A binder to this site on the protein annotated as protein export cytoplasm protein SecA ATPase RNA helicase faced a problem of mixed chemistry. The surface was largely helical, with nonpolar groups set among amides and carboxylates, and covering the former risked stripping water from the latter. Mutants of a nanobody were compared against this site, each built on the best design so far. All structures and binding changes were predicted by a computational model, and none was observed experimentally.

The target sequence was: MSQSPINIRQATPQDAQAIADFNSLMAMETEGKTLQPDTIFSGVTNMIANPAYGYYLVAEQDGQVVGSLMVTSEWSDWRDGLFWWIQSVYIRKEWRRQGIYRKLYDMVKTLAAENGNICGYRLYVEKDNLKAQQTYQSLGMTETDYFIYEAMTES

The starting nanobody was: EVQLVESGGRLVRTGGSLRLSCAASGRTSSIVFMGWFRQAPGKEREVVAAIFIKNGNPWHADFVKGRFTISRDNAKNTVYLQMNSLKPEDTAVYYCAAYAYNDETRRYEPYWGQGTQVTVSS

Structure prediction before any mutation:
């Protein structure tokens, strides 16, 4: 039985439930959190509907979506360009260690070259997740000198 | 359950225009987006356009941008697909879809109409 290649493409509305599932799985695996199904599905569909927010990429094989990531934008007035933030990365357990994240990342770089105004890529990773950090280093990323601080708005 | 009724498919010549409509009924309060898919003979079903209910934003596949426009009548739970500059490659059965929450599966699932045939002659 031959195996189809892994294809990387931008998401369509048809992918919304798969991407929502992946975000819920990622939240449980990395943070022990249960996402609200209505909220995550709505968040994914709003992202797809509003290209100004960014975009999703999906990896698929044989019509099955097996991984995804999200790209959002940060304006850098210092560089007169956009940083693209890679977020919400998930690859199904059975498809890991097959270079799918590299394929996704290579597509981000291809899209950035076509844009012409992208000055770099950023992400955040937990400090004790050494495996992920090694992967990012192998792709040419380096640790910055900054911490991320946040305050939530009142509900 | 959501029920969808499409209409408007017919034979048109290349370069012509056509407007499809789709009315939703039943449990429509959980619909997040509605859209149009198409399936040509021997091809897989593909998404053409969608409209997101919460904000009214449209989404169009690249192969129809500039030619097709999805729109919605909020008062009637009806979506439309205006199809201009039609090509023979647009020949397909066009299906309306609504993505709504399914209590049994606890997932957002597509609900489909029966389809309407669009044929574009040379």
């Amino acid at each position: 039985m031959s195996q189809s290649p892994i294809n990387i493409r931008q998401a369509t509305p048809q992918d919304a439930q798969a991407i929502a599932d992946f975000n819920s799985l990622m939240a449980m695996e990395t943070e022990g959190k249960t996402l609200q199904p209505d909220t995550i599905f709505s968040g994914v569909t709003n992202m797809i509907a509003n290209p100004a927010y960014g975009y999703y990429l999906v990896a698929e094989q044989d019509g099955q979506v097996v991984g995804s990531l999200m790209v959002t934008s940060e304006w850098s007035d210092w560089r007169d360009g956009l940083f693209w933030w890679i977020q919400s990365v998930y690859i199904r357990k059975e498809w890991r260690r097959q270079g799918i994240y590299r394929k996704l990342y290579d597509m981000v770089k291809t899209l950035a070259a076509e844009n012409g105004n992208i000055c770099g890529y950023r992400l955040y990773v937990e400090k004790d997740n050494l495996k992920a950090q090694q992967t990012y280093q192998s792709l040419g990323m380096t640790e910055t000198d900054y911490f991320i601080y946040e305050a939530m708005t009142e509900s | 359950e959501v029920q969808l009724v499409e209409s408007g498919g017919r034979l048109v010549r290349t370069g012509g225009s056509l407007r499809l409509s789709c009315a939703a009924s039943g449990r429509t309060s959980s619909i997040v987006f509605m859209g149009w898919f198409r399936q040509a003979p021997g091809k897989e079903r593909e998404v053409v356009a969608a409209i997101f209910i919460k904000n009214g934003n449209p989404w169009h596949a690249d192969f129809v941008k500039g030619r097709f426009t999805i729109s919605r009548d909020n008062a009637k739970n009806t979506v439309y697909l205006q199809m201009n500059s039609l090509k023979p490659e647009d020949t397909a059965v066009y299906y309306c879809a609504a993505y709504a929450y399914n209590d049994e599966t606890r997932r957002y699932e597509p609900y489909w109409g029966q389809g309407t045939q669009v044929t574009v002659s040379s």

Residues were numbered sequentially along each chain, without an antibody scheme, and belong to the nanobody unless assigned to the target. Initially, V32 and F33 of CDR1 lay against target F41 and T45, while F33 joined A50, F52 and W59 of CDR2 around target P13. Framework residues F37 and V47 met target Q14 and T12, respectively. In CDR3, R107 formed a salt bridge with target D21, and Y108 rested on target F41 and made a backbone hydrogen bond to target Q17.

For the mutant combining N55Q, N57F, W59M and Y99N, the predicted binding outlook was strongly negative. W59 had covered target T12, P13 and I48, and N57 had hydrogen-bonded to target N50. Losing the broad indole and the amide may have mattered, but no reliable pose emerged to show it.

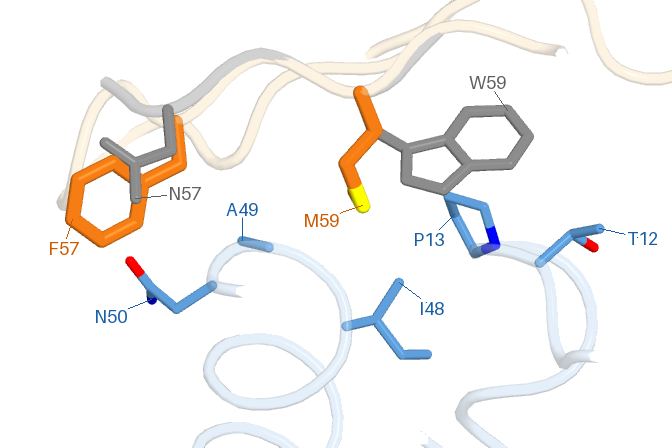
W59M and N57F are laid onto the earlier pose near target T12, P13, I48, A49 and N50, with old side chains gray, new ones orange and target residues blue. In every panel, a dashed line is a polar contact in that particular model; some don't hold up in repeat predictions, and the text doesn't count them.

Against the starting design, the V32L, P58Y, W59R and Y108F mutant was predicted to bind far more weakly. It could not be placed with confidence. Arginine would bring charge to the largely nonpolar patch beneath W59, although its effect could not be separated from the others.

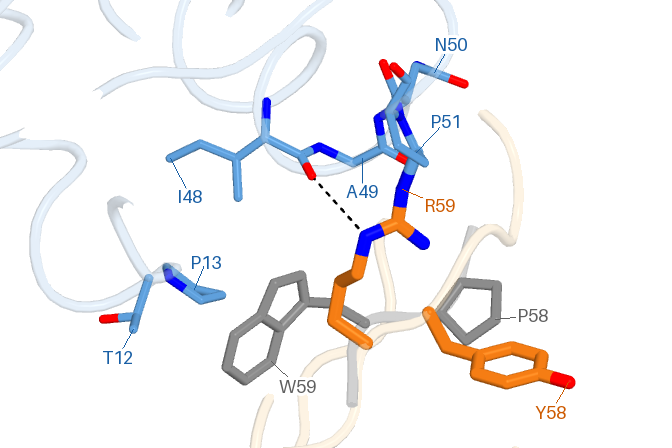
W59R and P58Y are shown with target T12, P13, I48, A49, N50 and P51.

Taken together, F33D, A50S, N55D and Y101N were expected to loosen binding greatly. The pose was uncertain, but F33 and A50 had both touched target P13, and polar replacements would plausibly be costly to bury against its ring.

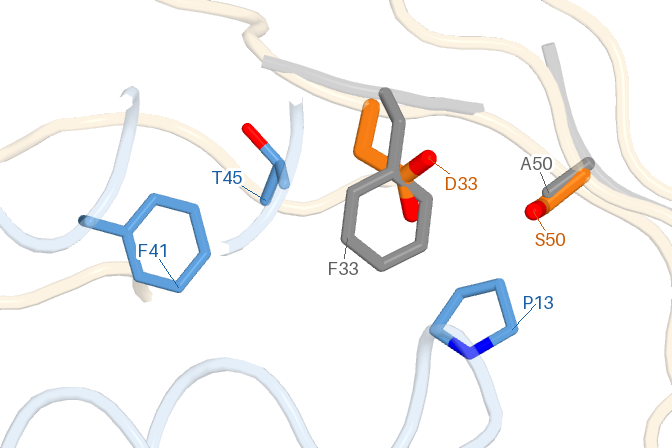
F33D and A50S are laid onto the earlier pose beside target P13, F41 and T45.

Modelled binding after N55M, N57Y, Y101L and Y108V was far worse than that of the starting design. The mutations removed the amide bonded to target N50 and the ring lying on target F41, and no dependable structure showed what replaced those contacts.

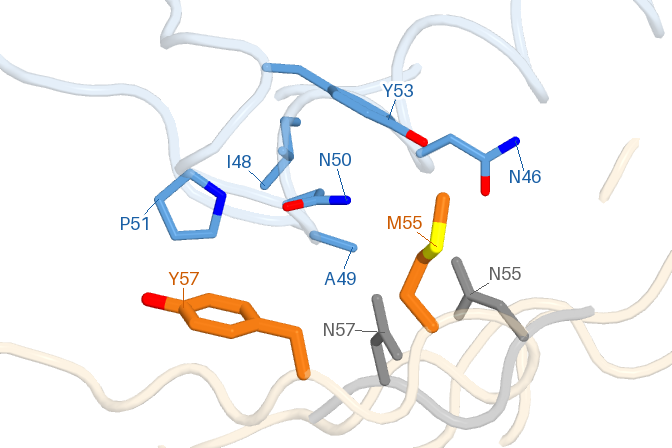
N57Y and N55M are shown with target N46, I48, A49, N50, P51 and Y53.

The model estimated that N57G, Y99K, Y101L and Y108D sharply diminished binding. It found no convincing pose. One possible cause was the exchange of an aromatic ring for a carboxylate beside target F41, near the acidic target D38.

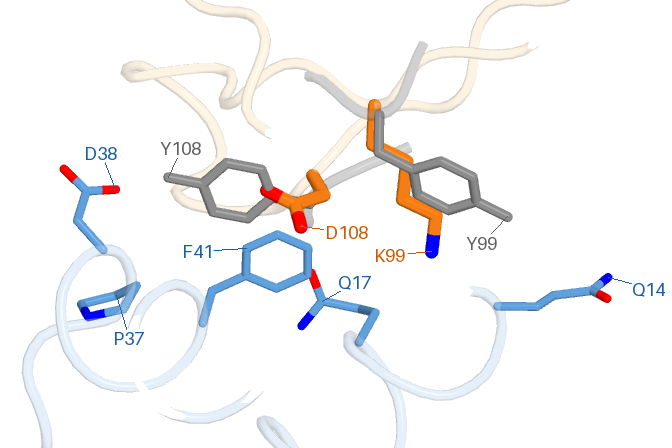
Y108D and Y99K are laid onto the earlier pose near target Q14, Q17, P37, D38 and F41.

The predicted outlook for F33M was about neutral, and the starting design was retained. Methionine kept the contact with target P13 but not those with target F41 and T45, and V32 also lost target T45. A flexible nonpolar chain apparently sufficed in place of the ring.

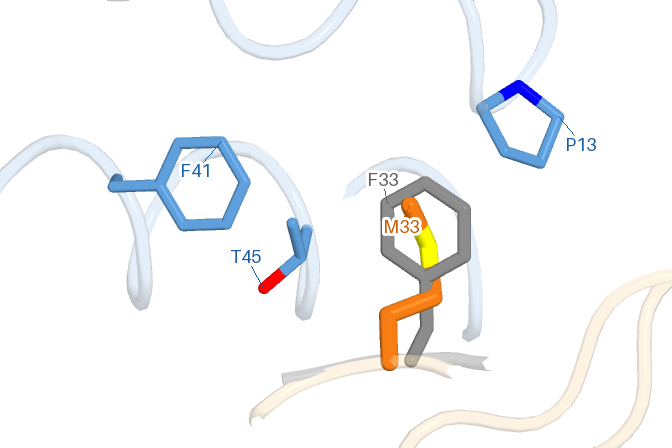
F33M is shown with target P13, F41 and T45.

Compared with the starting design, N55G was predicted to bind more tightly and became the best design so far. The asparagine had only grazed target N46 and N50, and glycine just brushed target A49. Nearby, N57 traded its hydrogen bond to target N50 for a backbone-to-backbone bond with target A49 and contact with target P51. Glycine's conformational freedom may have let CDR2 settle differently.

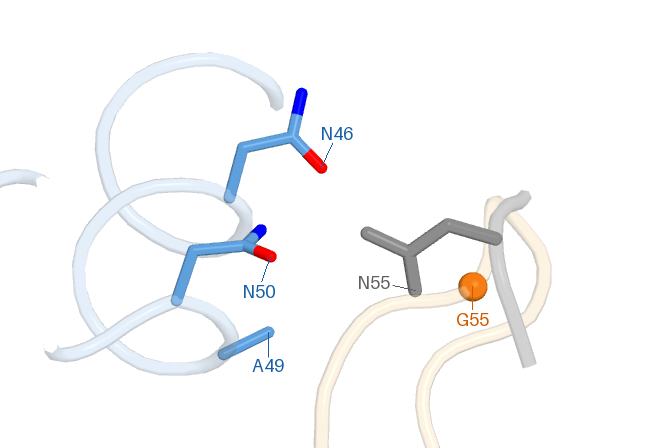
N55G is shown with target N46, A49 and N50.

Added alone to that design, P58T was expected to loosen binding. Proline had made no stable contact, and threonine scarcely reached target A49. However, N57 lost its new contacts and returned to target N50, suggesting that the rigid proline had supported the rearranged loop.

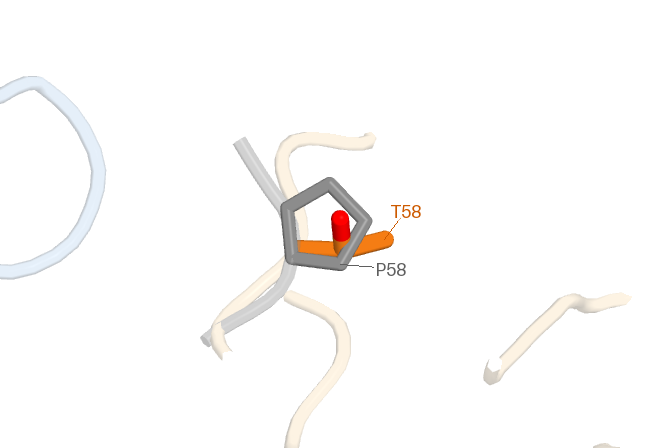
P58T is shown with no target residue close enough to be drawn.

Computed binding after F52Y, G56P, Y99L and Y108G was far worse than that of the N55G design. No trustworthy pose resulted. Both replaced tyrosines had lain against target F41, so losing their rings may have uncovered it, while proline may have strained CDR2.

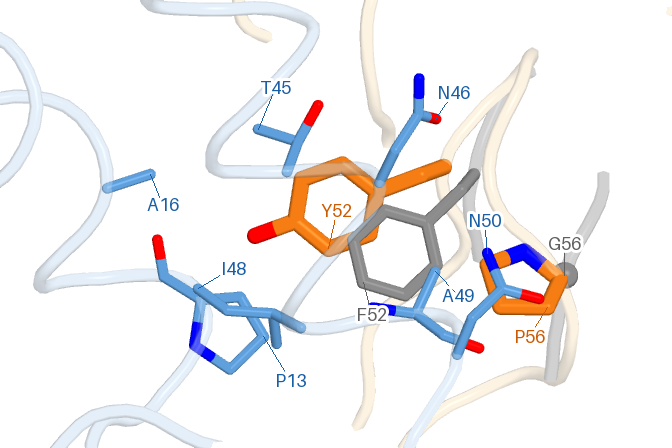
F52Y and G56P are laid onto the earlier pose near target P13, A16, T45, N46, I48, A49 and N50.

The model estimated that A50T greatly diminished binding. The alanine methyl group had sat against target P13, and the mutant could not be reliably positioned. So large an effect from one mutation suggested a space too tight for a branched, partly polar side chain.

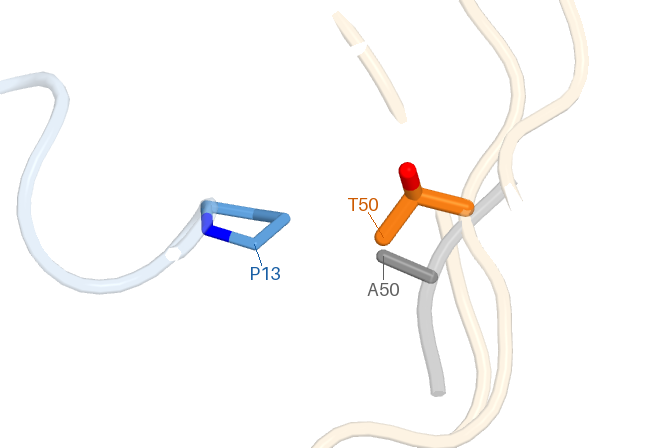
A50T is shown with target P13.

For Y108M, the predicted outlook was negative. Methionine preserved the backbone hydrogen bond to target Q17 and the contact with target F41, but no longer reached target D38. The broad tyrosine ring probably covered this helical surface better than a narrow chain.

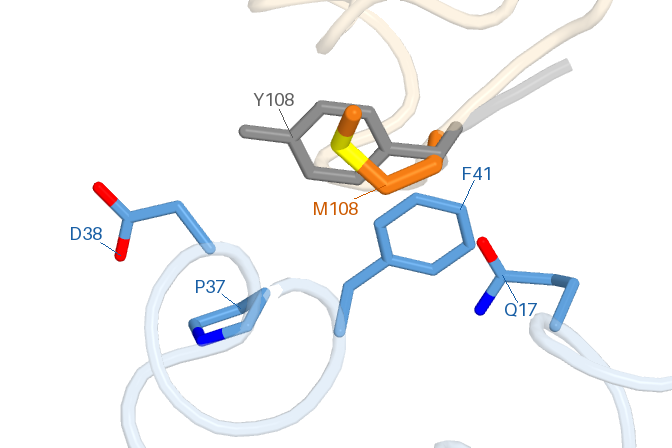
Y108M is shown with target Q17, P37, D38 and F41.

Set against the N55G design, F33Y was predicted to bind more weakly. Tyrosine still touched target P13 and T45 and added a hydrogen bond to the backbone of target P13, so the contacts did not explain the decline. Burying the hydroxyl may have cost more than the bond repaid.

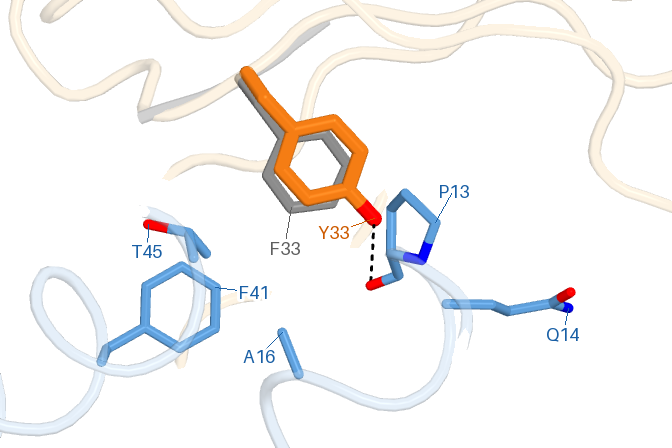
F33Y is shown with target P13, Q14, A16, F41 and T45.

As a single change, V32A was expected to tighten binding, and it joined N55G in the best design so far. Valine had touched target F41 and T45, whereas alanine met only the former. No new contact accounted for the gain, though the smaller side chain may have eased crowding.

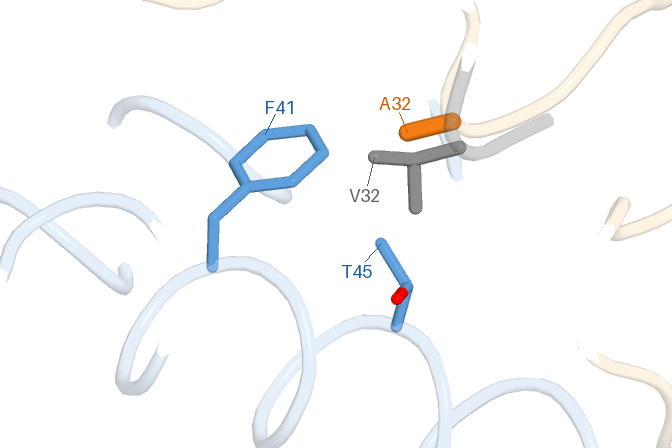
V32A is shown with target F41 and T45.

Predicted binding after K54H, G55M, N57V and R107Y was far worse than that of the best design so far. The pose was unresolved. Tyrosine could not reproduce the salt bridge to target D21, and the CDR2 mutations may also have disturbed the backbone bond to target A49.

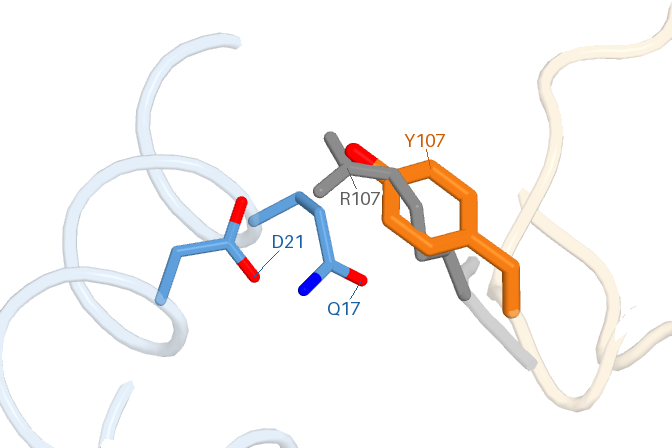
R107Y is laid onto the earlier pose beside target Q17 and D21.

By the model's estimate, F33A, F52L, N57L and Y108V severely diminished binding. Rings that had collectively covered target P13, F41, T45 and A49 gave way to smaller side chains. This could have left gaps, although no credible pose was available to confirm them.

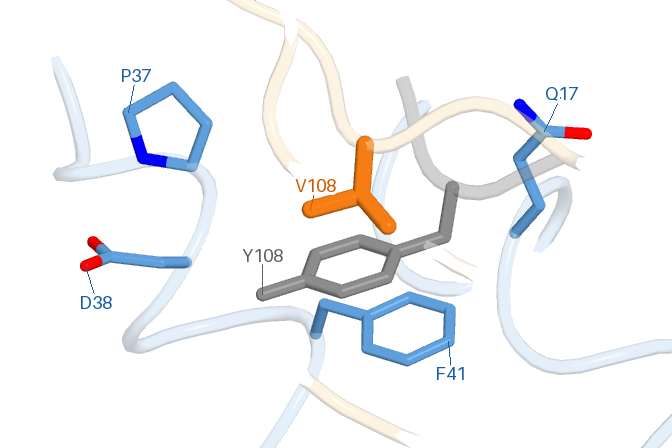
Y108V is shown with target Q17, P37, D38 and F41.

The computed outlook for F52I was negative. Isoleucine kept target T45 and A49 but lost target P13, and N57 lost its backbone bond to target A49. New contacts from W59 to target I48 and A49, and from Y101 to target P37, apparently did not compensate.

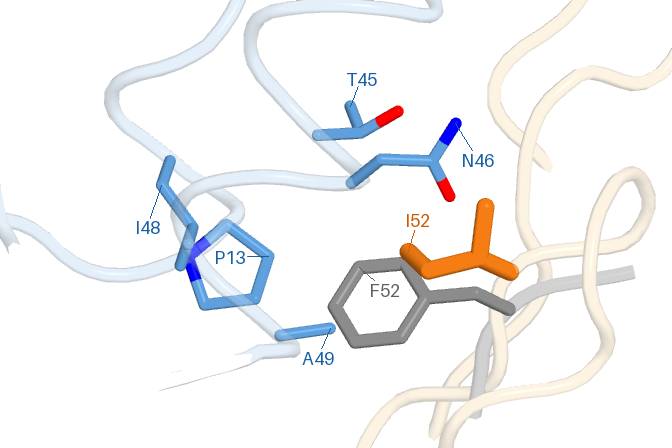
F52I is shown with target P13, T45, N46, I48 and A49.

Relative to the best design so far, the F33M, F52I, G55N and N57R mutant was predicted to bind more tightly, and it was carried forward. M33 covered target P13, F41 and T45 as phenylalanine had, while I52 kept target T45 and exchanged target P13 and A49 for target N46. The restored N55 and the new R57 both hydrogen-bonded to target N46, and R57 lay along target A49 and N50 in place of the earlier backbone bond and contact with target P51. W59 gained target I48 and A49, and Y99 gained target F41.

In earlier backgrounds, F33M had been neutral, F52I unfavorable and glycine preferred at position 55. The mutations therefore seemed to depend on their context, perhaps through the polar network around target N46. N57R was never tested alone and could not be given the credit.

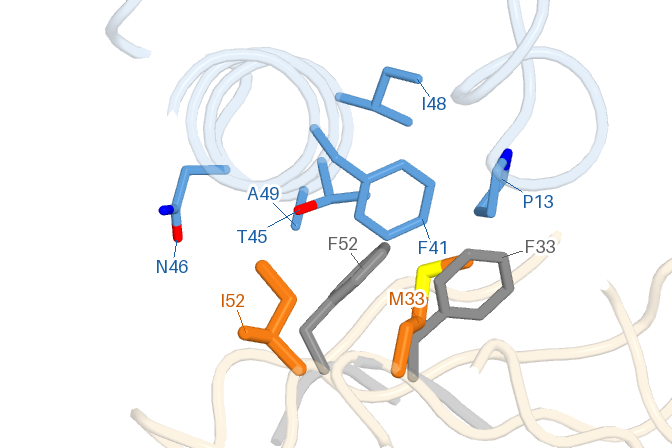
F52I and F33M are shown with target P13, F41, T45, N46, I48 and A49.

This mutant was the best design overall, differing from the start by V32A, F33M, F52I and N57R. Its predicted binding was far better than that of the start, and its interface was modelled with confidence.

Its sequence was: EVQLVESGGRLVRTGGSLRLSCAASGRTSSIAMMGWFRQAPGKEREVVAAIIIKNGRPWHADFVKGRFTISRDNAKNTVYLQMNSLKPEDTAVYYCAAYAYNDETRRYEPYWGQGTQVTVSS

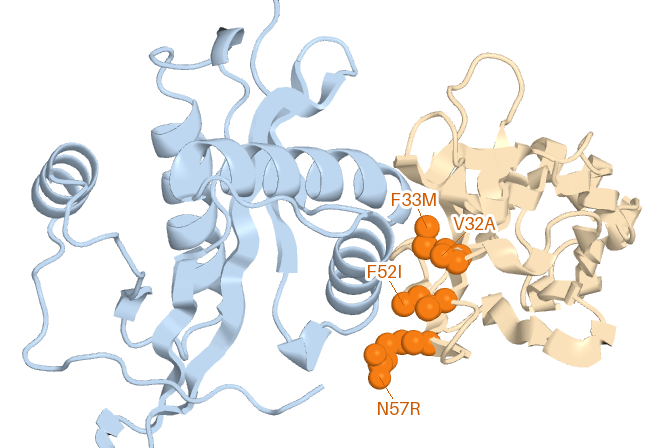
The whole final complex is shown with the target pale blue, the nanobody pale orange and the side chains that differ from the start as orange spheres.

The predictions favored closely fitted, largely nonpolar cover for target P13, F41 and T45: alanine at positions 32 and 50, methionine or phenylalanine at 33, tryptophan at 59 and tyrosine at 108. Around this core, the favored designs kept Y99, the salt bridge from R107 to target D21 and the backbone bond from Y108 to target Q17, although W59, Y99 and R107 were never mutated singly. CDR2 suited the target either with F52, G55 and N57 or, better still alongside M33, with I52, N55 and R57 gathered around target N46. The predictions argued against threonine at 50 or 58, tyrosine at 33, methionine at 108, isoleucine at 52 without its accompanying mutations, and combinations that stripped aromatic side chains from position 59 or CDR3.